Engineer: The target is a glyoxalase from Ruminiclostridium papyrosolvens.

Target sequence: MGNFISKICSHIYVEGALEAVKLYKEAFGLEDRGTPWLDEDGVLVYQELGRNGELFISVSEDKHLFAEFIKDYPDGVRPTMLFIVYFENEDDLRRAFGLLYKEGNPCTGVKPEGDIICAFIDTFGVYWHFQVPIDWNASFIPK

Starting minibinder: DSQREFLMRMAQRYMAELRIVQDYLDNGGDDDEKIRKILRRLRRLMRQLKRMMKEYEEEQAQQ

The predicted pose of the binder on its target:
Amino acid sequence: MGNFISKICSHIYVEGALEAVKLYKEAFGLEDRGTPWLDEDGVLVYQELGRNGELFISVSEDKHLFAEFIKDYPDGVRPTMLFIVYFENEDDLRRAFGLLYKEGNPCTGVKPEGDIICAFIDTFGVYWHFQVPIDWNASFIPK
Amino acid sequence: DSQREFLMRMAQRYMAELRIVQDYLDNGGDDDEKIRKILRRLRRLMRQLKRMMKEYEEEQAQQ
């Protein structure tokens, strides 16, 4: 077997994300990593924070959380944080998903298309976003 | 190049969200107002992301 994962990072969804980013940078001595993505209304879609090029955390505004399309978590629980796990290959991703995902849980499954991506909430209430890194030139990059 | 990696993570993330919404629809999701609102937002975000990727590639071609 090869290496199971290449990277894991924390991603959070918060209300008031631009203010939160400012505070996190001050509290933890972090700087912007890449150019923050704002939508047409100036709302933060995605921002990475890090130090010396190392990614520490990424942040999105709460309204960019798509958890509502992963079947309802029990009433009164809405995860505001997830782990993004990058696998080296599809087989490792599918094995991890098979161990953590319970059939019948109201989550999207792994799709056998292009770049393998899934998002789910496991039986312990942890929100996962699994993906295999894509080839920039082969999959998502506009031609 | 940290900007390229950032754009790749954004693209991967929002393609995953689009597929989640599509899966909901394909499996009979029926909250029409929620679906319509989210699809409009996703379409706008995807157009914006595509533009950002194109601009990045154009800047790289000028270097």
């Amino acid at each position: 077997m090869g290496n199971f994962i290449s990277k894991i990072c924390s991603h959070i969804y918060v209300e008031g994300a631009l203010e939160a980013v400012k505070l996190y940078k001050e509290a933890f001595g972090l700087e912007d990593r890449g150019t923050p993505w704002l939508d047409e209304d100036g709302v933060l879609v995605y921002q990475e924070l890090g130090r010396n090029g190392e990614l520490f955390i990424s942040v999105s505004e709460d309204k960019h959380l798509f958890a509502e399309f992963i079947k309802d978590y029990p009433d009164g629980v809405r995860p505001t944080m997830l782990f993004i796990v990058y696998f080296e290959n599809e087989d490792d991703l599918r094995r991890a998903f098979g161990l953590l995902y319970k059939e019948g849980n109201p989550c999207t499954g792994v799709k056998p298309e292009g770049d393998i991506i899934c998002a789910f909430i496991d039986t312990f209430g942890v929100y996962w976003h699994f993906q295999v890194p894509i080839d920039w030139n082969a999959s998502f990059i506009p031609k | 190049d940290s900007q390229r990696e950032f754009l790749m993570r954004m693209a991967q993330r929002y393609m995953a969200e689009l597929r989640i919404v599509q899966d909901y629809l394909d499996n009979g999701g029926d909250d029409d107002e929620k679906i319509r609102k989210i699809l409009r937002r996703l379409r706008r975000l995807m157009r914006q992301l595509k533009r950002m990727m194109k601009e990045y590639e154009e800047e790289q071609a000028q270097q």

All structures and binding effects here are computed predictions, with no measurements behind them.

What does the first trial, Q12H+E17Q, do?

Analyst: It brings a large predicted gain and becomes the running best. The starting binder has no reliable placement, but now its first helix settles against the target. H12 lies against target Y86, Q131, P133 and I134, hydrogen bonding to the I134 backbone. Q17 hydrogen bonds to target H64 and touches F66. Either mutation, or both, could be responsible.

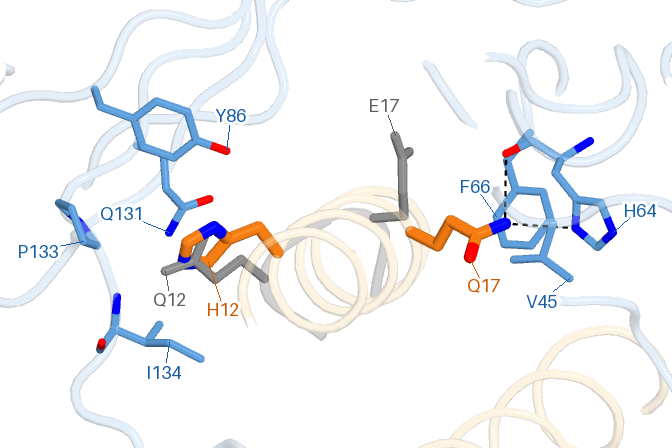
Q12H+E17Q near target H64, F66, Y86, Q131 and I134, with old side chains gray, new ones orange and target residues blue. In every panel, a dashed line is a polar contact in that particular model; the description keeps to bonds found in a majority of the models.

Engineer: What about F6R on that design?

Analyst: Predicted affinity is far lower, so it is dropped. Binder F6 rests against target R33, G34, T35, Y46 and E48, whereas the arginine variant has no dependable pose. Trading an aromatic ring for a positive charge near target R33 may be costly in this background.

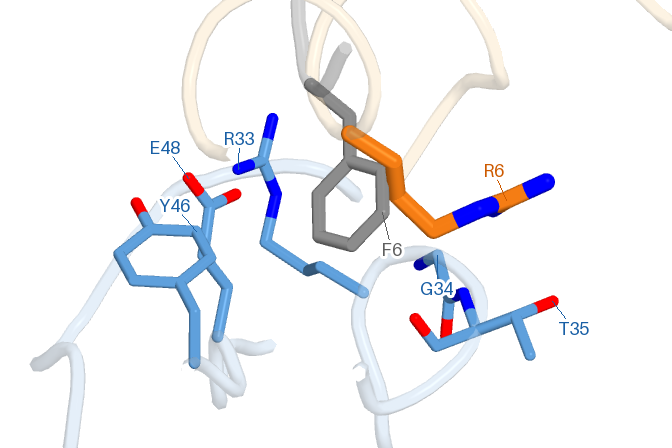
F6R, overlaid on the earlier design's pose, with target R33, G34, T35, Y46 and E48.

Engineer: And K50G+E57K?

Analyst: The pair is predicted to destabilize the complex, and the running best stands. In the second helix, binder K50 only grazes target P142, while E57 touches and hydrogen bonds to target W136. Neither replacement keeps a consistent contact. Lysine cannot accept a hydrogen bond as glutamate can, and glycine tends to weaken helices, so both may contribute.

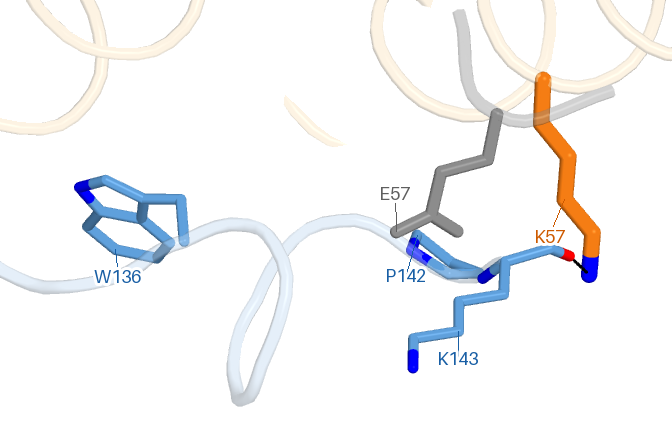
E57K with target W136, P142 and K143.

Engineer: How does Q48S+K50Q fare?

Analyst: It gives a large predicted loss and is set aside. Binder Q48 hydrogen bonds to target W37 and the L38 backbone, and the variant cannot be placed reliably. Serine is probably too short to make those bonds, though the change at the peripheral K50 prevents a firm attribution.

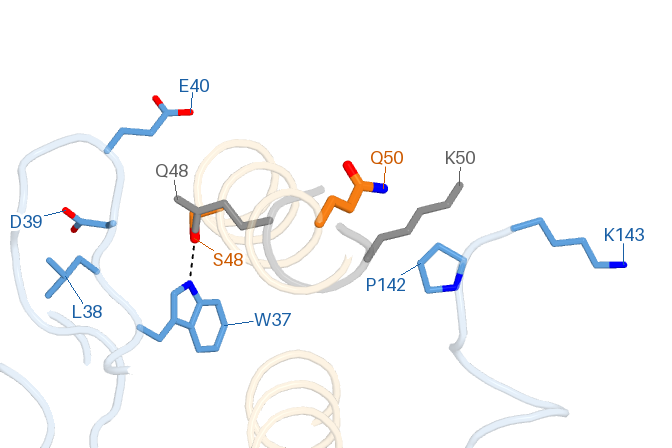
Q48S+K50Q with target W37, L38, D39, E40 and P142.

Engineer: What happens with M15L+L42Y?

Analyst: Predicted affinity falls, so neither is kept. Binder M15 nestles against target I116, I117 and I134, while leucine only brushes its neighbors. Methionine's longer, flexible chain may suit that hydrophobic patch better. Binder position 42 meets target F66 with either side chain. Binder R4 and L7 also lose target W136, although A11 picks it up.

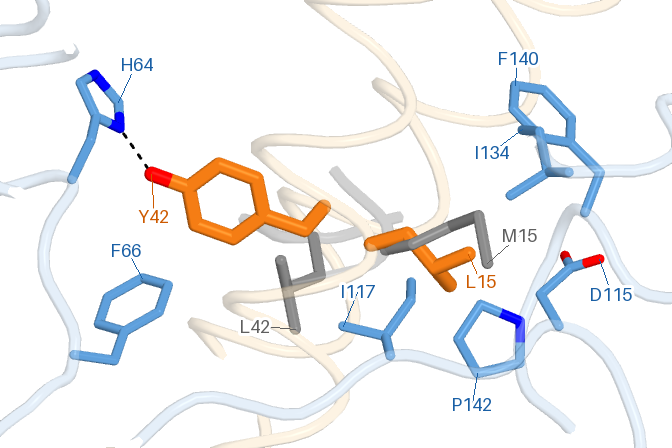
M15L+L42Y with target F66, D115, I117 and I134.

Engineer: What does F6R+R13L do?

Analyst: It is predicted to stabilize the complex and becomes the running best. Binder R6 touches target G34 and E48 and hydrogen bonds to the T35 backbone. L13 gives up arginine's hydrogen bonds to target Y13 and H129 and lies against V45 and Y46. Since F6R alone gives a predicted loss, R13L makes the difference when R6 is present, perhaps by easing the crowding of positive charges along the helix. Whether R6 itself helps is unresolved.

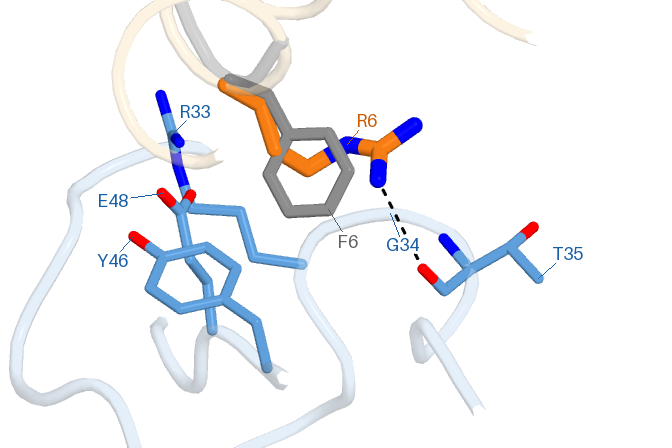
F6R with target R33, G34, T35, Y46 and E48.

Engineer: From there, what about R4E+R6M?

Analyst: The predicted loss is large, and both are discarded. Binder R4 leans on target W136, a contact glutamate does not hold, and binder E57 loses that tryptophan too. M6 still covers target G34, T35, Y46 and E48 but lacks arginine's backbone hydrogen bond. A weaker hold on W136 is one plausible cause.

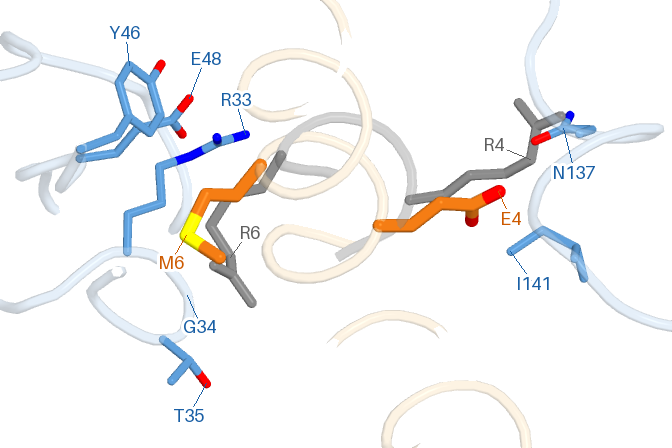
R4E+R6M with target R33, G34, T35, Y46 and E48.

Engineer: And Q48E alone?

Analyst: It is predicted to destabilize the complex severely, leaving the running best unchanged. Binder Q48 touches target W37 and hydrogen bonds to it and the L38 backbone, while the variant's placement is uncertain. Glutamate has nearly the same shape, but it cannot donate a hydrogen bond and brings negative charge toward target D39 and E40. Either difference could explain this.

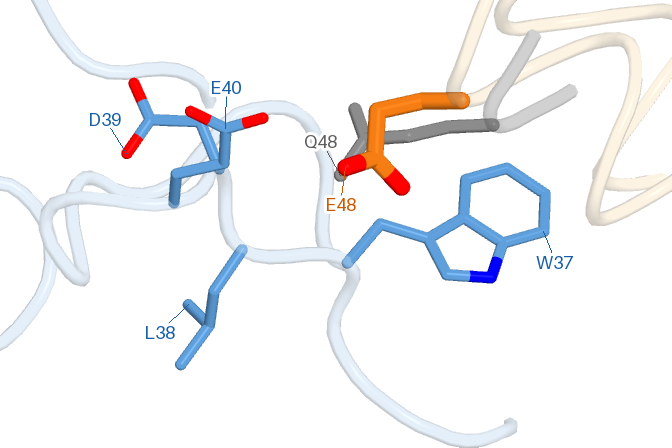
Q48E with target W37, L38, D39 and E40.

Engineer: What comes of V21A?

Analyst: Predicted affinity drops sharply, so valine stays. Binder V21 sits against target F66, and with alanine no trustworthy pose emerges. The smaller side chain probably leaves a gap beside that ring.

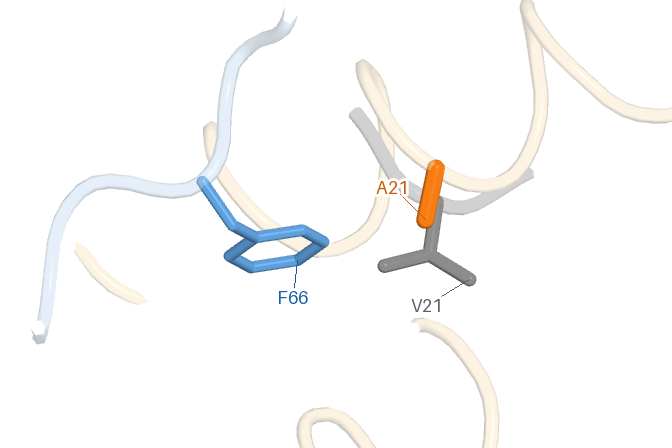
V21A with target F66.

Engineer: How about R19M?

Analyst: That is a predicted loss and is not carried forward. Binder R19 forms a salt bridge with target D115 and hydrogen bonds to the G109 and I117 backbones. Methionine touches target I117 and K111 but replaces none of those polar interactions, which likely accounts for the decline.

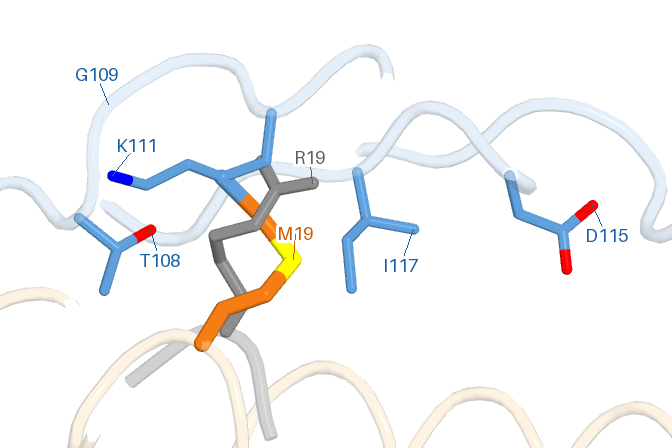
R19M with target G109, K111, D115 and I117.

Engineer: What does M53K do?

Analyst: Predicted affinity is higher, making this the running best. Binder M53 contacts target W136 and I141. Lysine keeps W136, meets F140 in place of I141 and adds a hydrogen bond to N137. Its hydrocarbon stem can apparently serve the aromatic rings while its tip finds a polar partner. Binder H12 also exchanges its bond to the target I134 backbone for one to Y86, so the benefit may extend beyond position 53.

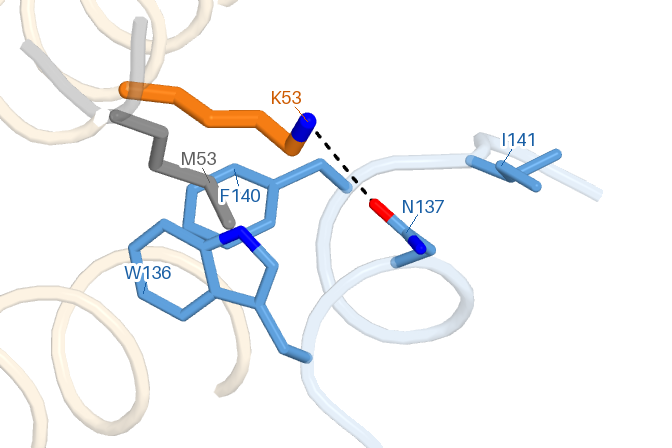
M53K with target W136, N137, F140 and I141.

Engineer: On that design, what about L13G+D23E?

Analyst: Together they are predicted to destabilize the complex and are dropped. Binder L13 now rests against target H11 and Y46, whereas glycine only skims H129. Binder position 23 touches target T108 either way. Lost packing and a more flexible helix make glycine the likelier cause, though it is not tested alone.

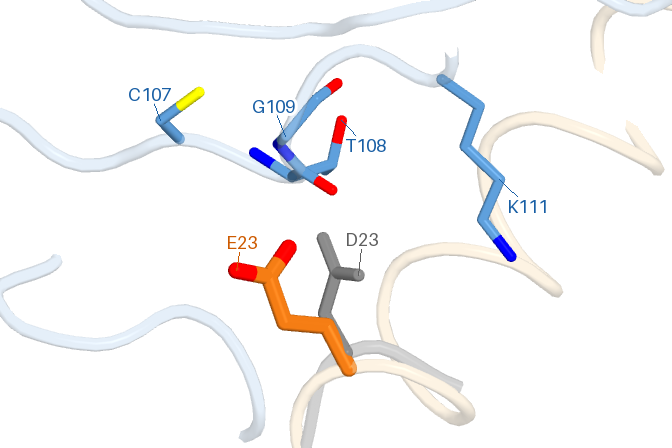
D23E with target C107, T108, G109 and K111.

Engineer: And Y24A+R44K?

Analyst: Predicted affinity is essentially unchanged, so the running best stays. Alanine at binder position 24 still reaches target F69, while K44 does not maintain arginine's salt bridge with target E40. The ring and the bridge may be dispensable, or new contacts from binder Y14 to target W37 and V45 may compensate.

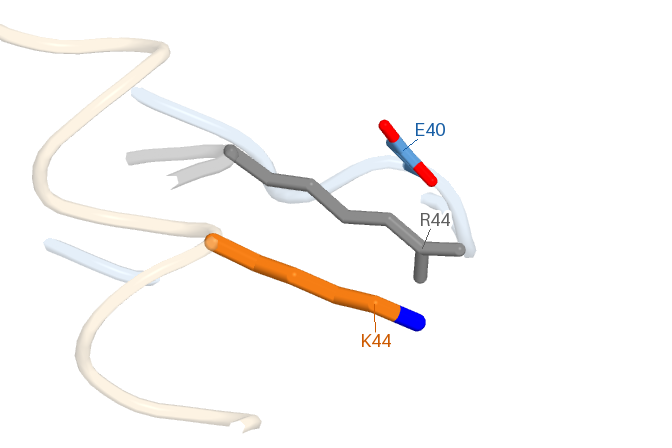
R44K with target E40.

Engineer: What is the outcome for R6H+Q48F?

Analyst: A large predicted loss, and neither is retained. Binder H6 stays well connected, hydrogen bonding to the target R33 and T35 backbones. F48 touches target W37 but forfeits glutamine's hydrogen bonds to W37 and L38. That fits the other substitutions at position 48, although R6H may share the cost.

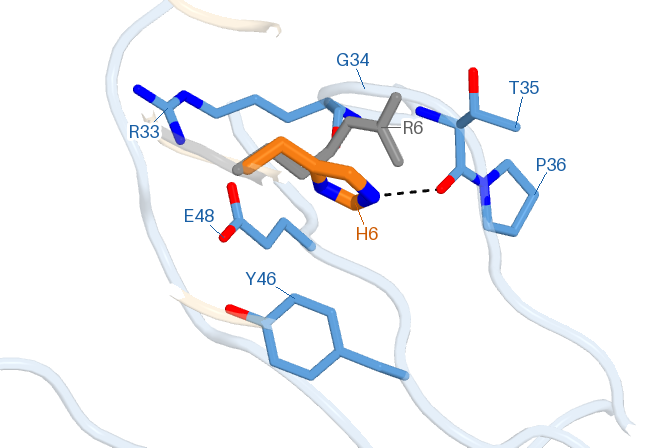
R6H with target R33, G34, T35, Y46 and E48.

Engineer: How does I20E+R41V turn out?

Analyst: It is predicted to destabilize the complex greatly and is set aside. Binder I20 fits among target F66, F69, I70 and T108. The pose shifts, with glutamate instead meeting target A67, K71 and T108 and hydrogen bonding to Y73. V41 keeps target F66 but loses arginine's bond to the K63 backbone. Charge probably suits the hydrophobic cluster poorly, but the two effects are not separated.

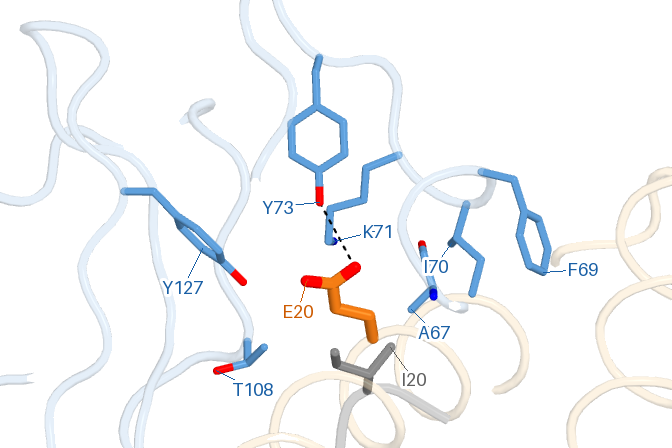
I20E with target A67, F69, I70, K71, Y73 and T108.

Engineer: What about V21L?

Analyst: Predicted affinity is much lower, so valine remains. Despite being larger, leucine fails to hold target F66, and binder A11, H12 and M15 lose target S139. With alanine also disfavored, the site seems to need valine's particular size and branching.

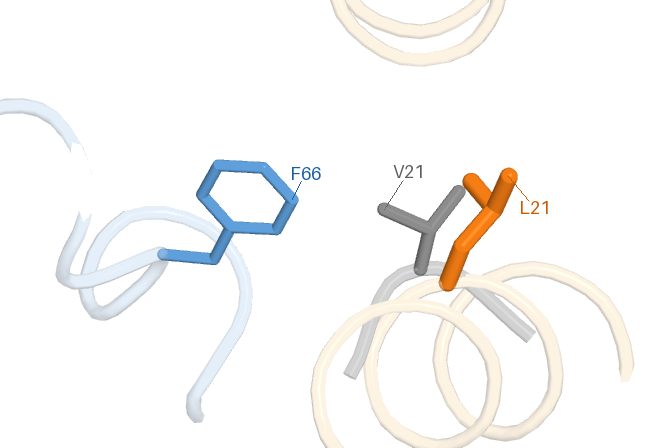
V21L with target F66.

Engineer: And K34V+E57I?

Analyst: The pair gives a large predicted loss and is not kept. Binder K34 lies along target E68 and F69 and hydrogen bonds to the E68 backbone, while valine scarcely reaches F69. I57 loses glutamate's contact and hydrogen bond with target W136. Both ends of the second helix lose a polar attachment, and either could matter.

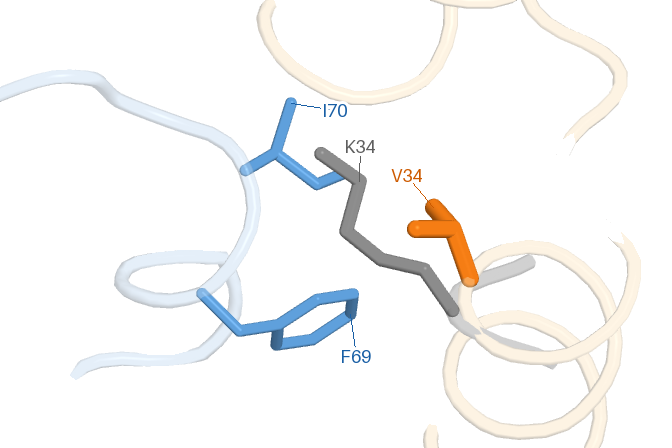
K34V with target F69 and I70, the old binder overlaid on the new pose.

Engineer: Which design is best overall?

Analyst: The one carrying F6R+Q12H+R13L+E17Q+M53K. It has a confidently modeled interface and far higher predicted affinity than the start.

Final sequence: DSQRERLMRMAHLYMAQLRIVQDYLDNGGDDDEKIRKILRRLRRLMRQLKRMKKEYEEEQAQQ

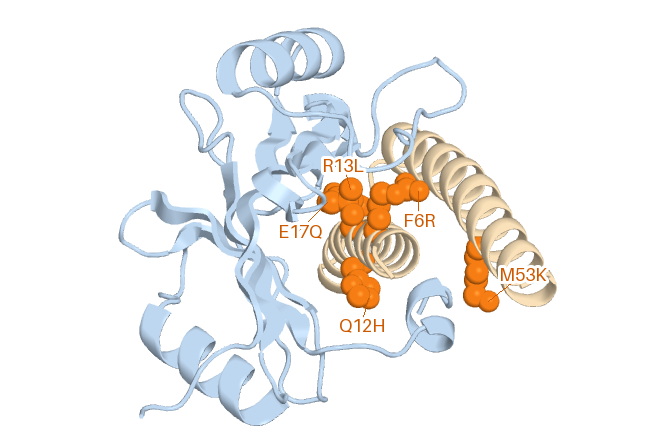
The final complex, with the target pale blue, the binder pale orange and side chains that differ from the start as orange spheres.

Engineer: What does this target want from a binder?

Analyst: The predictions favor hydrophobic contacts framed by specific polar ones. Around target F66 and F69, they favor valine at binder position 21 and probably isoleucine at 20. Binder M15 appears suited to target I117 and I134, and L13, alongside R6, to Y46.

Among polar binder residues, single mutations support Q48 at target W37 and L38, R19 at D115, and K53 at W136 and N137. H12 near target Y86 and Q131 and Q17 near F66 are supported as a pair. Evidence for binder R4, K34 and E57 comes only from combined mutations, while Y24 and R44 appear more tolerant.

The predictions argue against resizing binder V21, making position 48 acidic, removing the polar tip at 19, or having arginine at both 6 and 13. More tentatively, they disfavor charge at 20, glycine in the helices and losing contact with target W136.